Side-chain substitutions in a minibinder for usherin

The target is a fibronectin type-III domain of human usherin.

Target sequence: PPPRGQVQSSSAINLSWSPPDSPNAHWLTYSLLRDGFEIYTTEDQYPYSIQYFLDTDLLPYTKYSYYIETTNVHGSTRSVAVTYKTKPG

Starting binder sequence: MSEAVLEANVSDLRSFIYNVDDDNLEAYASVTIEDDGGEEIELTAAQARAEFAELDARLKAVRAARGQ

Folding the sequences together gives this model.
């Protein structure tokens, strides 16, 4: 699933995402991408958990697009992209 | 679009809509999906609800035609 975003302020977006329904592995690697660039990566193991990341130092009133790439021993999948707009400065 | 892409779009749109409603993000969030021509399109929350309704109905019709 795509990352859930909380628009914290004009400069921050609080992101969270859930594990896939059928991960088919002991370990998952998550990559959080912003506008096509990986800004965060983390690992999780069974039982899987909700992941969190606070994206800071963002420009006010600016759209940022995010997606999650989930990787296991068999390959990678990516979510649809979601776009969040920061609050005015 | 393929049935696999249709299923993925329906699932991801449902999740996006729930998140927008739950977090009151109507004016601040949009989602990008793949259209029938294979191009990525960006949808506002209102557009995502309309697209979900259309694609969900299409998926149900495809499944009904196959006896599922």
């Amino acid at each position: 699933p795509p990352p859930r975003g909380q628009v914290q302020s004009s400069s921050a977006i609080n992101l969270s995402w859930s594990p896939p329904d059928s991960p088919n592995a002991h370990w998952l690697t998550y990559s959080l991408l912003r506008d096509g660039f990986e800004i965060y990566t983390t690992e999780d193991q069974y039982p899987y958990s909700i992941q969190y990341f606070l994206d800071t130092d963002l420009l006010p009133y600016t759209k940022y697009s995010y997606y999650i790439e989930t990787t296991n021993v068999h390959g990678s999948t990516r979510s649809v992209a979601v776009t969040y707009k920061t609050k005015p400065g | 679009m393929s049935e696999a892409v249709l299923e993925a779009n329906v699932s991801d749109l449902r999740s996006f809509i729930y998140n927008v409603d739950d977090d009151n993000l109507e004016a601040y969030a949009s989602v990008t999906i793949e259209d029938d021509g294979g191009e990525e399109i960006e949808l506002t929350a209102a557009q995502a609800r309309a697209e979900f309704a259309e694609l969900d109905a299409r998926l149900k019709a495809v499944r009904a035609a196959r006896g599922q």

Every structure and every effect on binding described here is a prediction model's estimate, presumably reasonable but never measured.

The first design changes the binder's Asp12 to Leu and Asp23 to Gly, and is inferior to the start by the score. Both substitutions remove negative charge from the first helix. Neither binder can be placed reliably on the target, so contacts offer no explanation. The starting sequence remains the incumbent, the best design so far and the basis for the next.

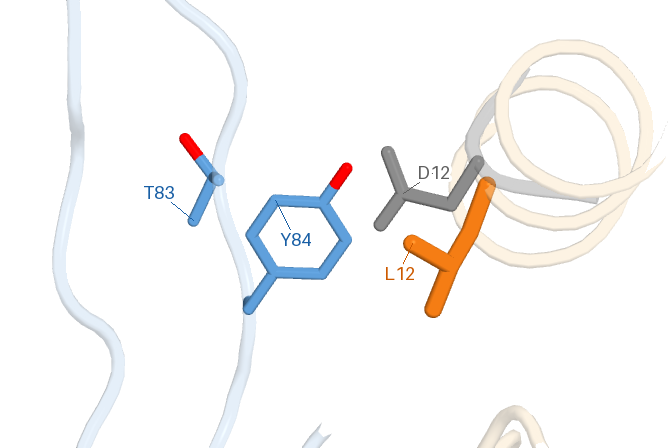
Asp12 to Leu near target Thr83 and Tyr84, with the old binder laid onto the new pose, the old side chain gray, the new one orange and target residues blue. Here and below, any dashes link polar atoms that lie close in one sampled model; the discussion ignores those that don't recur across predictions.

Changing Phe16 to Ile gives what is expected to be a weaker binder. An aromatic ring in the first helix becomes a smaller, branched group, but the binding mode is still uncertain and the cause is unclear.

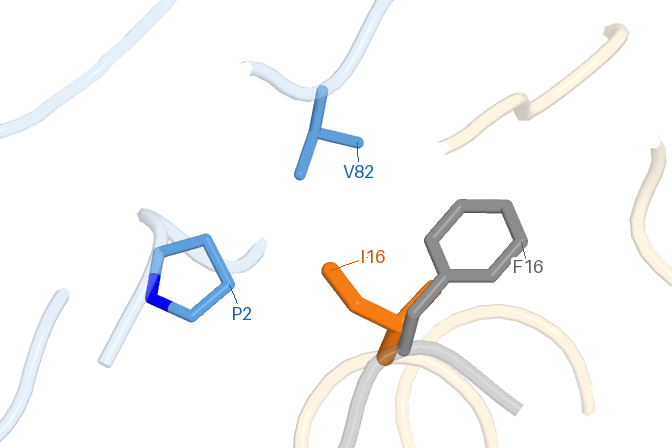
Phe16 to Ile, with target Pro2 and Val82.

Leu25 to Gln together with Ile33 to Leu leaves the score about level. In a binder loop, Gln25 lies against target Gln6 and hydrogen bonds to the backbone of target Val7, while Leu33 in the first strand meets target Val80. These contacts bring no clear advantage, and neither substitution is kept.

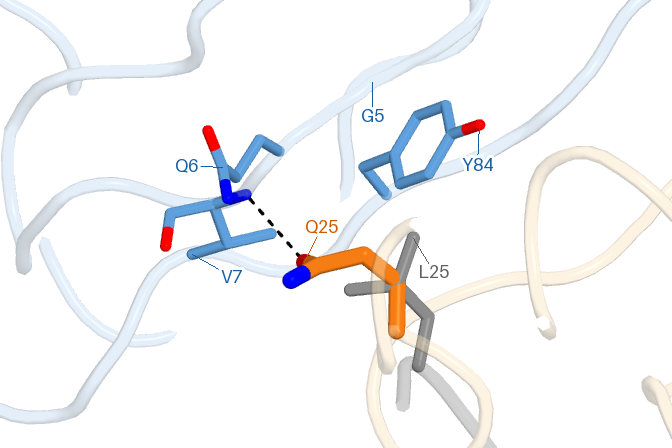
Leu25 to Gln, with target Gly5, Gln6, Val7 and Tyr84.

With Asp22 to Glu and Val31 to Ile, the modelled interface improves greatly. The binder now has a well-defined position, in which Ile31 of the first strand rests on target Val80 and Val82, and Glu22 of the first helix grazes target Arg4. Isoleucine's extra carbon plausibly helps cover the two nonpolar valines, although the substitutions are not tested separately. This design becomes the incumbent.

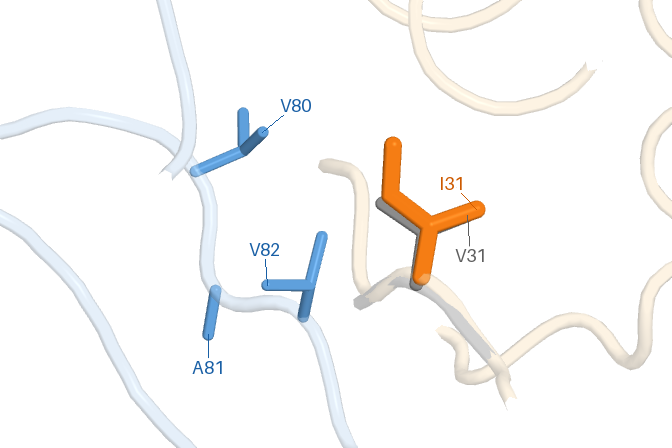
Val31 to Ile, with target Val80, Ala81 and Val82.

Combining Asp12 to Glu with Ile31 to Leu is predicted to destabilize the complex severely. In the incumbent, Asp12 contacts target Val80 and Ile31 covers both valines; the variant has no dependable placement. Leucine is as large as isoleucine but branches farther from the backbone, so shape may matter at position 31, though the longer acid at 12 could also be responsible.

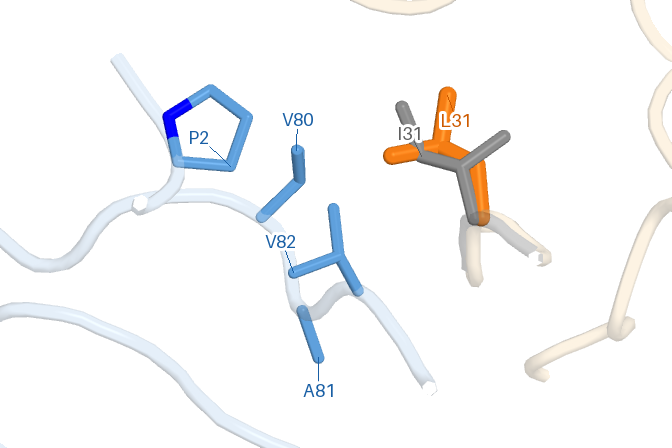
Ile31 to Leu, with target Pro2, Val80, Ala81 and Val82.

The next design, Leu25 to Ile with Glu42 to His, is expected to bind about as well as the incumbent, which stays. Ile25 sits against target Val7 and Tyr84 just as leucine does, suggesting that this nonpolar patch accepts either shape. In the second strand, His42 gives up glutamate's marginal contacts with target Lys63 and Thr83. Binder Asp23 also loses its hydrogen bond to target Gln6, with no evident net cost.

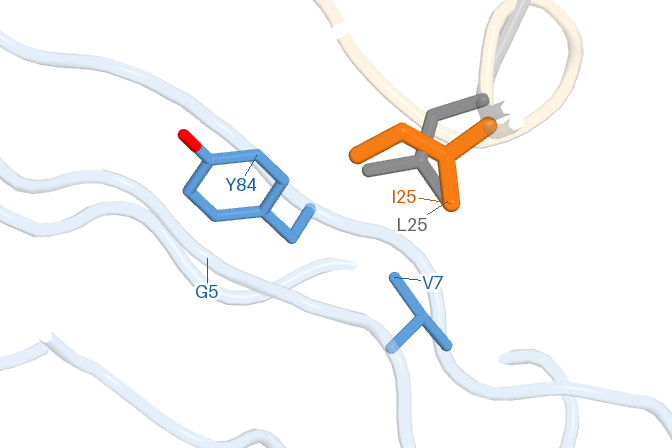
Leu25 to Ile, with target Gly5, Val7 and Tyr84.

Asp12 to Ile, made alone, is inferior by the score. Either residue touches target Val80, but binder Phe16, one helical turn away, no longer meets target Val82. A hydrophobic side chain might seem a natural partner for valine, yet this branched one may shift the helix enough to disturb its neighbor.

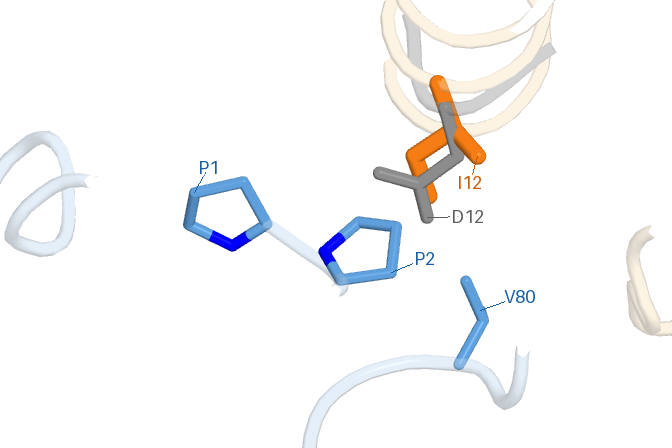
Asp12 to Ile, with target Pro1, Pro2 and Val80.

Lengthening Asp23 to Glu is predicted to stabilize the complex. Aspartate forms a salt bridge with target Arg4 and a hydrogen bond with target Gln6; glutamate keeps the bridge and lies against both residues. Binder Glu22 gains its own salt bridge to Arg4, and binder Asn19 gains hydrogen bonds to the target's Tyr84 and Gly5 backbone, although Phe16 leaves target Val82. The extra methylene probably lets this end of the helix settle more favorably. Glu23 is carried forward.

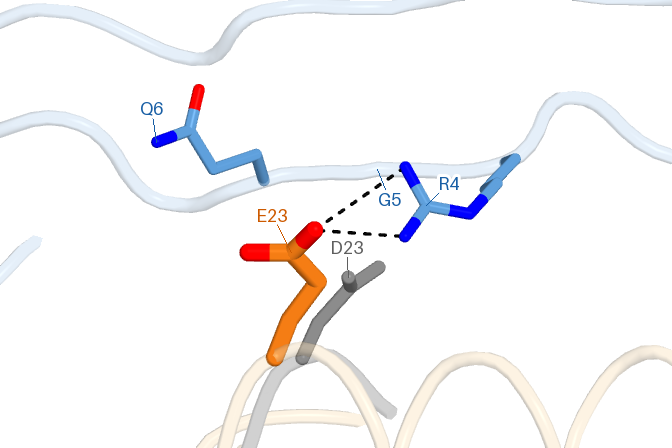
Asp23 to Glu, with target Arg4, Gly5 and Gln6.

The modelled interface deteriorates with Asn19 to Tyr and Ile31 to Val. The tyrosine lies along target Pro2, Pro3 and Arg4 and hydrogen bonds to the Pro2 backbone, replacing asparagine's bonds to target Arg4, Gly5 and Tyr84. Val31 reaches target Val82 but not Val80, and the Glu22 salt bridge disappears. Either the thinner nonpolar packing or the lost polar contacts could account for the result.

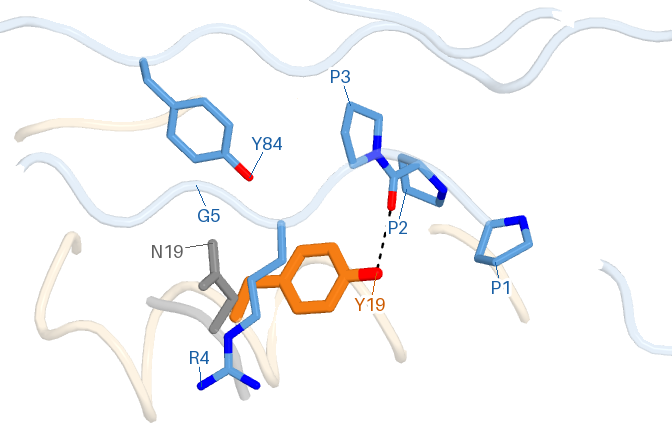
Asn19 to Tyr, with target Pro1 through Gly5 and Tyr84.

A design carrying Asp12 to His and Glu23 to Gln is expected to be a much weaker binder. His12 retains contact with target Val80 and adds target Pro2. Gln23, similar to glutamate in size but neutral, still touches target Gln6 while losing both the packing and the salt bridge with Arg4. The missing charge is a likely cause, though histidine may contribute.

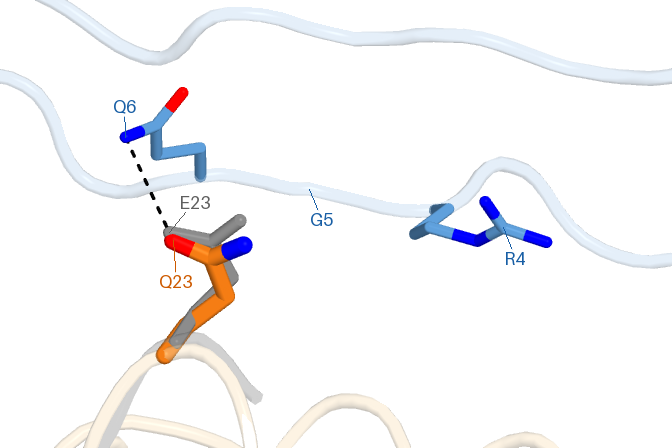
Glu23 to Gln, with target Arg4, Gly5 and Gln6.

By the score, Ile31 to Thr is far inferior to the incumbent. Threonine only brushes target Val80, Ala81 and Val82, where isoleucine sits firmly on the valines. Binder Thr32 gains a hydrogen bond to the target's Ala81 backbone, but Glu22 loses its salt bridge. A short side chain bearing a hydroxyl appears to be poor cover for this hydrophobic surface.

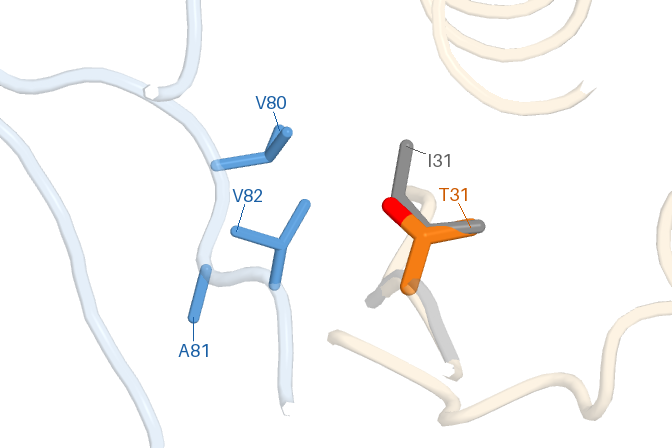
Ile31 to Thr, with target Val80, Ala81 and Val82.

Ile31 to Arg is predicted to destabilize the complex greatly. With isoleucine's packing on target Val80 and Val82 removed, the binder has no reliable position. Arginine is long and charged, and the valines presumably offer nothing to repay the cost of stripping water from it.

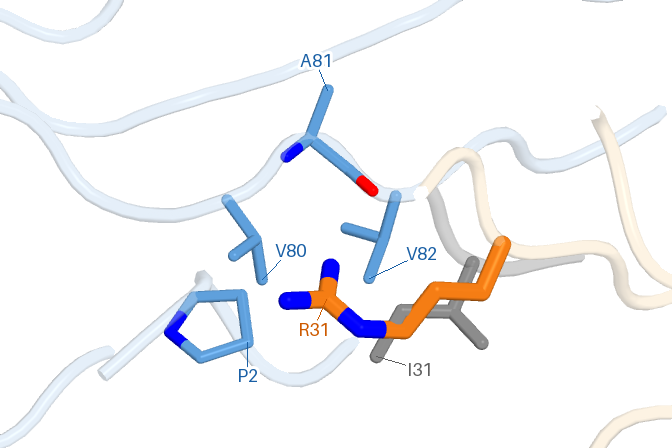
Ile31 to Arg, laid onto the earlier design's pose, with target Pro2, Val80, Ala81 and Val82.

On changing Glu23 to Gly, the modelled interface deteriorates sharply. Glycine has no side chain to pair with target Arg4 or rest on Gln6, and the binding mode becomes uncertain. Because glycine also tends to loosen helices, the substitution may cost both a contact and the structure that presents it.

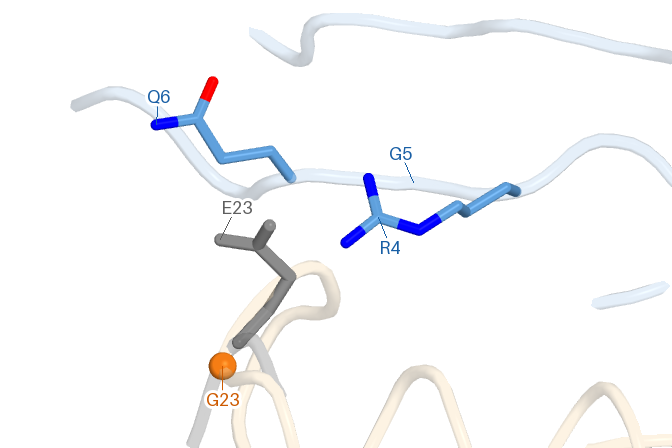
Glu23 to Gly, laid onto the earlier design's pose, with target Arg4, Gly5 and Gln6.

Glu22 to Ile paired with Tyr28 to Arg yields a far weaker predicted binder. In the incumbent, Glu22 pairs with target Arg4, while the loop residue Tyr28 lies on target Lys85 and Lys87 and shares a backbone hydrogen bond with Lys85. The variant cannot be placed with confidence. Removing an acid beside arginine and adding positive charge beside lysines could both be unfavorable.

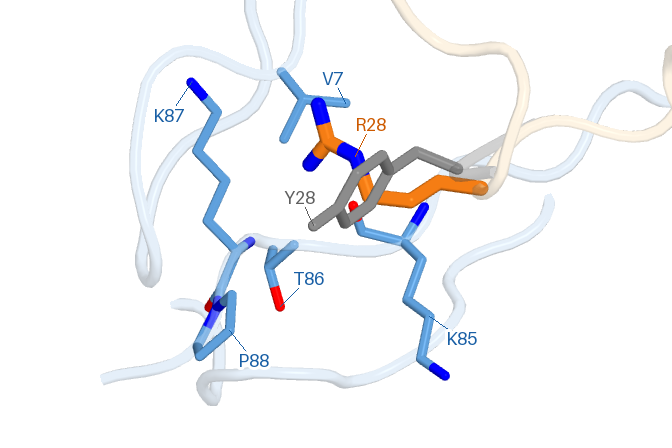
Tyr28 to Arg, laid onto the earlier design's pose, with target Val7 and Lys85 through Pro88.

The design with Tyr28 to Gln and Ser30 to Asn is inferior by the score. Both positions keep their backbone hydrogen bonds, to target Lys85 and Thr83 respectively, and Phe16 regains target Val82. Tyrosine's contact with the two target lysines is lost, but its effect cannot be separated from that of asparagine, a residue generally ill suited to strands.

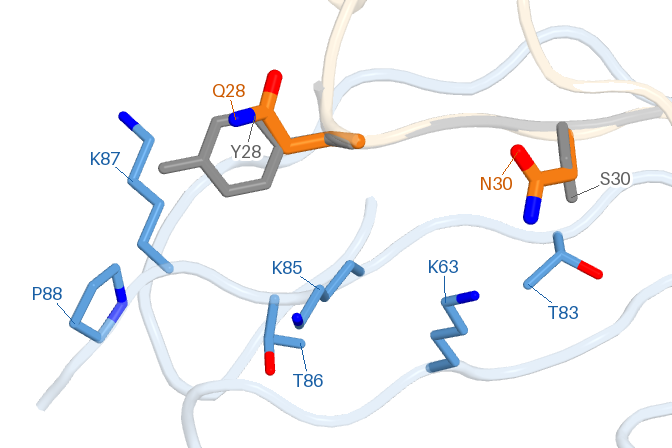
Tyr28 to Gln and Ser30 to Asn, with target Lys63, Thr83 and Lys85 through Pro88.

Ser30 to Gln alone is expected to weaken binding. The backbone bond to target Thr83 persists, the glutamine adds a hydrogen bond to target Lys63, and binder Glu42 gains one to Thr83. These contacts do not explain the decline. In general, exposed hydrogen bonds compete with water and need not bring a net gain.

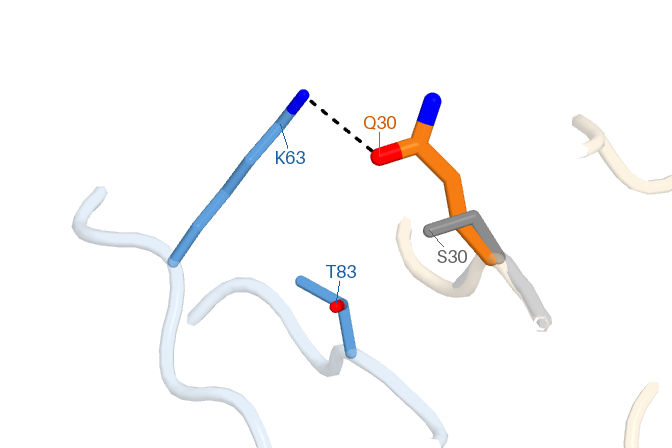
Ser30 to Gln, with target Lys63 and Thr83.

Together, Glu23 to Arg and Ile31 to His are predicted to destabilize the complex severely. No trustworthy arrangement emerges. Judging from the incumbent, arginine would face the like charge of target Arg4, and histidine would put a polar ring on target Val80 and Val82. Both inferences agree with the single substitutions at these positions.

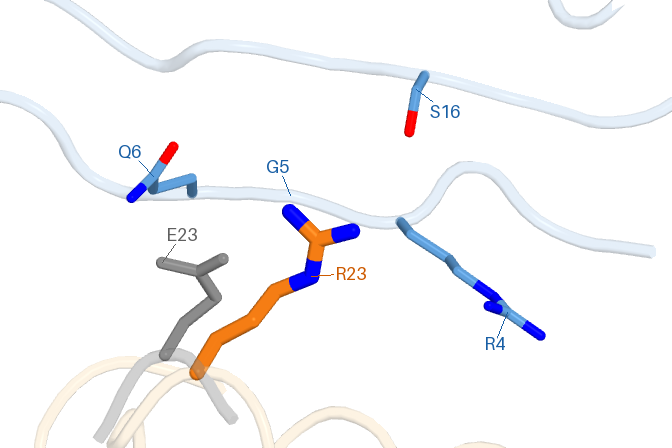
Glu23 to Arg, with target Arg4, Gly5, Gln6 and Ser16.

The design with Asn19 to Phe and Tyr28 to Gln is superior by the score. Phe19 trades asparagine's hydrogen bonds for packing across target Pro2, Pro3 and Arg4, Gln28 keeps the backbone bond to target Lys85, and Phe16 returns to target Val82. Aromatic rings pack well on proline, which suggests a benefit from Phe19, but neither substitution is tested alone. Tyr19 covers the same residues in an inferior design, where the accompanying Val31 clouds the comparison. Phe19 and Gln28 both enter the incumbent.

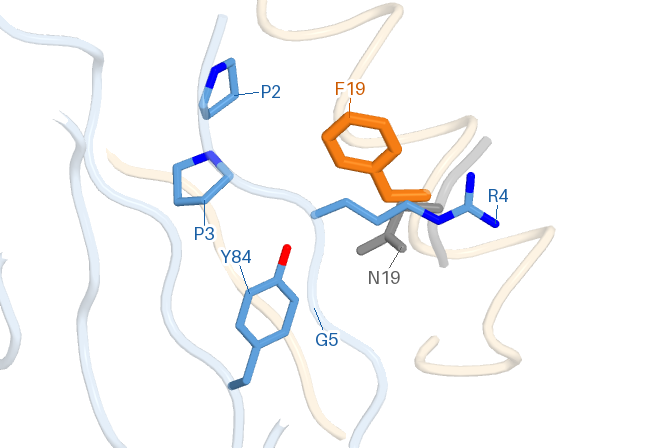
Asn19 to Phe, with target Pro2 through Gly5 and Tyr84.

With Ser30 to Asn and Thr32 to Val, the modelled interface deteriorates greatly. The original residues pair backbone to backbone with target Thr83 and Ala81, joining the binder's strand to the target's, whereas the variant has no settled position. The side chains may influence this pairing indirectly. Asn30 preserves its backbone bond in an earlier design, so Val32 or the combination is suspect, though the surrounding sequence differs.

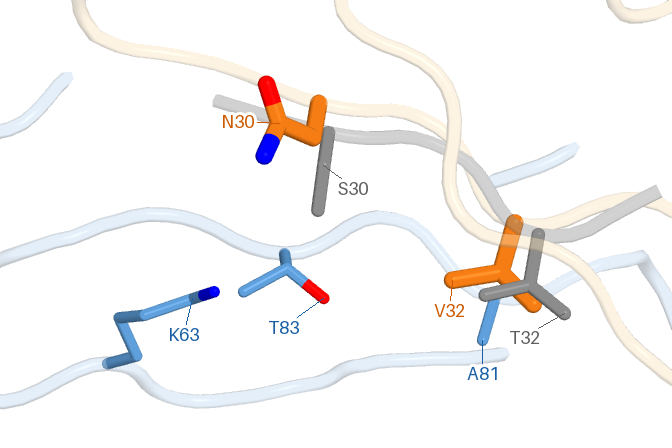
Ser30 to Asn and Thr32 to Val, with target Lys63, Ala81 and Thr83.

The best design of the series carries Asn19 to Phe, Asp22 to Glu, Asp23 to Glu, Tyr28 to Gln and Val31 to Ile. Its interface is confidently modelled, and it is expected to be a much stronger binder than the start.

Final binder sequence: MSEAVLEANVSDLRSFIYFVDEENLEAQASITIEDDGGEEIELTAAQARAEFAELDARLKAVRAARGQ

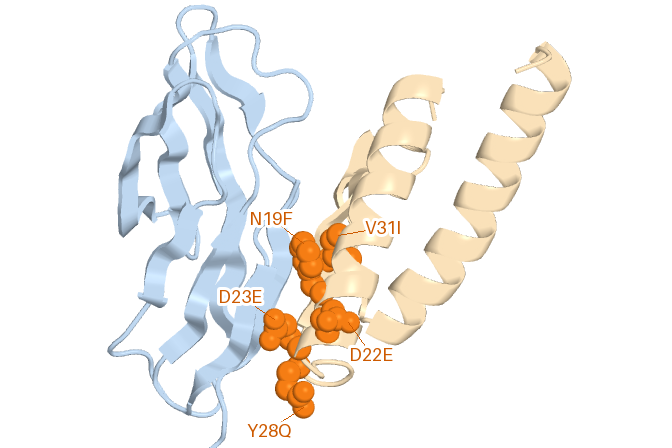
The final complex, with the target pale blue, the binder pale orange and side chains that differ from the start as orange spheres.

The predictions favor a binder whose backbone at positions 28, 30 and 32 pairs with target Lys85, Thr83 and Ala81, with Ser30 and Thr32 retained. Beside this pairing they favor nonpolar cover: Ile31 on target Val80 and Val82, Phe16 on Val82, Ala29 on target Tyr84, and leucine or probably isoleucine at 25 on target Val7 and Tyr84. Along the helix, the preferred combination has Asp12 against target Val80, Phe19 over the target's Pro2 and Pro3, and glutamates at 22 and 23 beside target Arg4, with Glu23 supplying the salt bridge.

The predictions disfavor polar or charged residues at binder position 31, loss of the acid at 23, isoleucine at 12 and glutamine at 30. Less certainly, because the evidence comes from paired substitutions, they also argue against leucine or valine at 31, valine at 32, and a positive charge at 28 beside the target's lysines.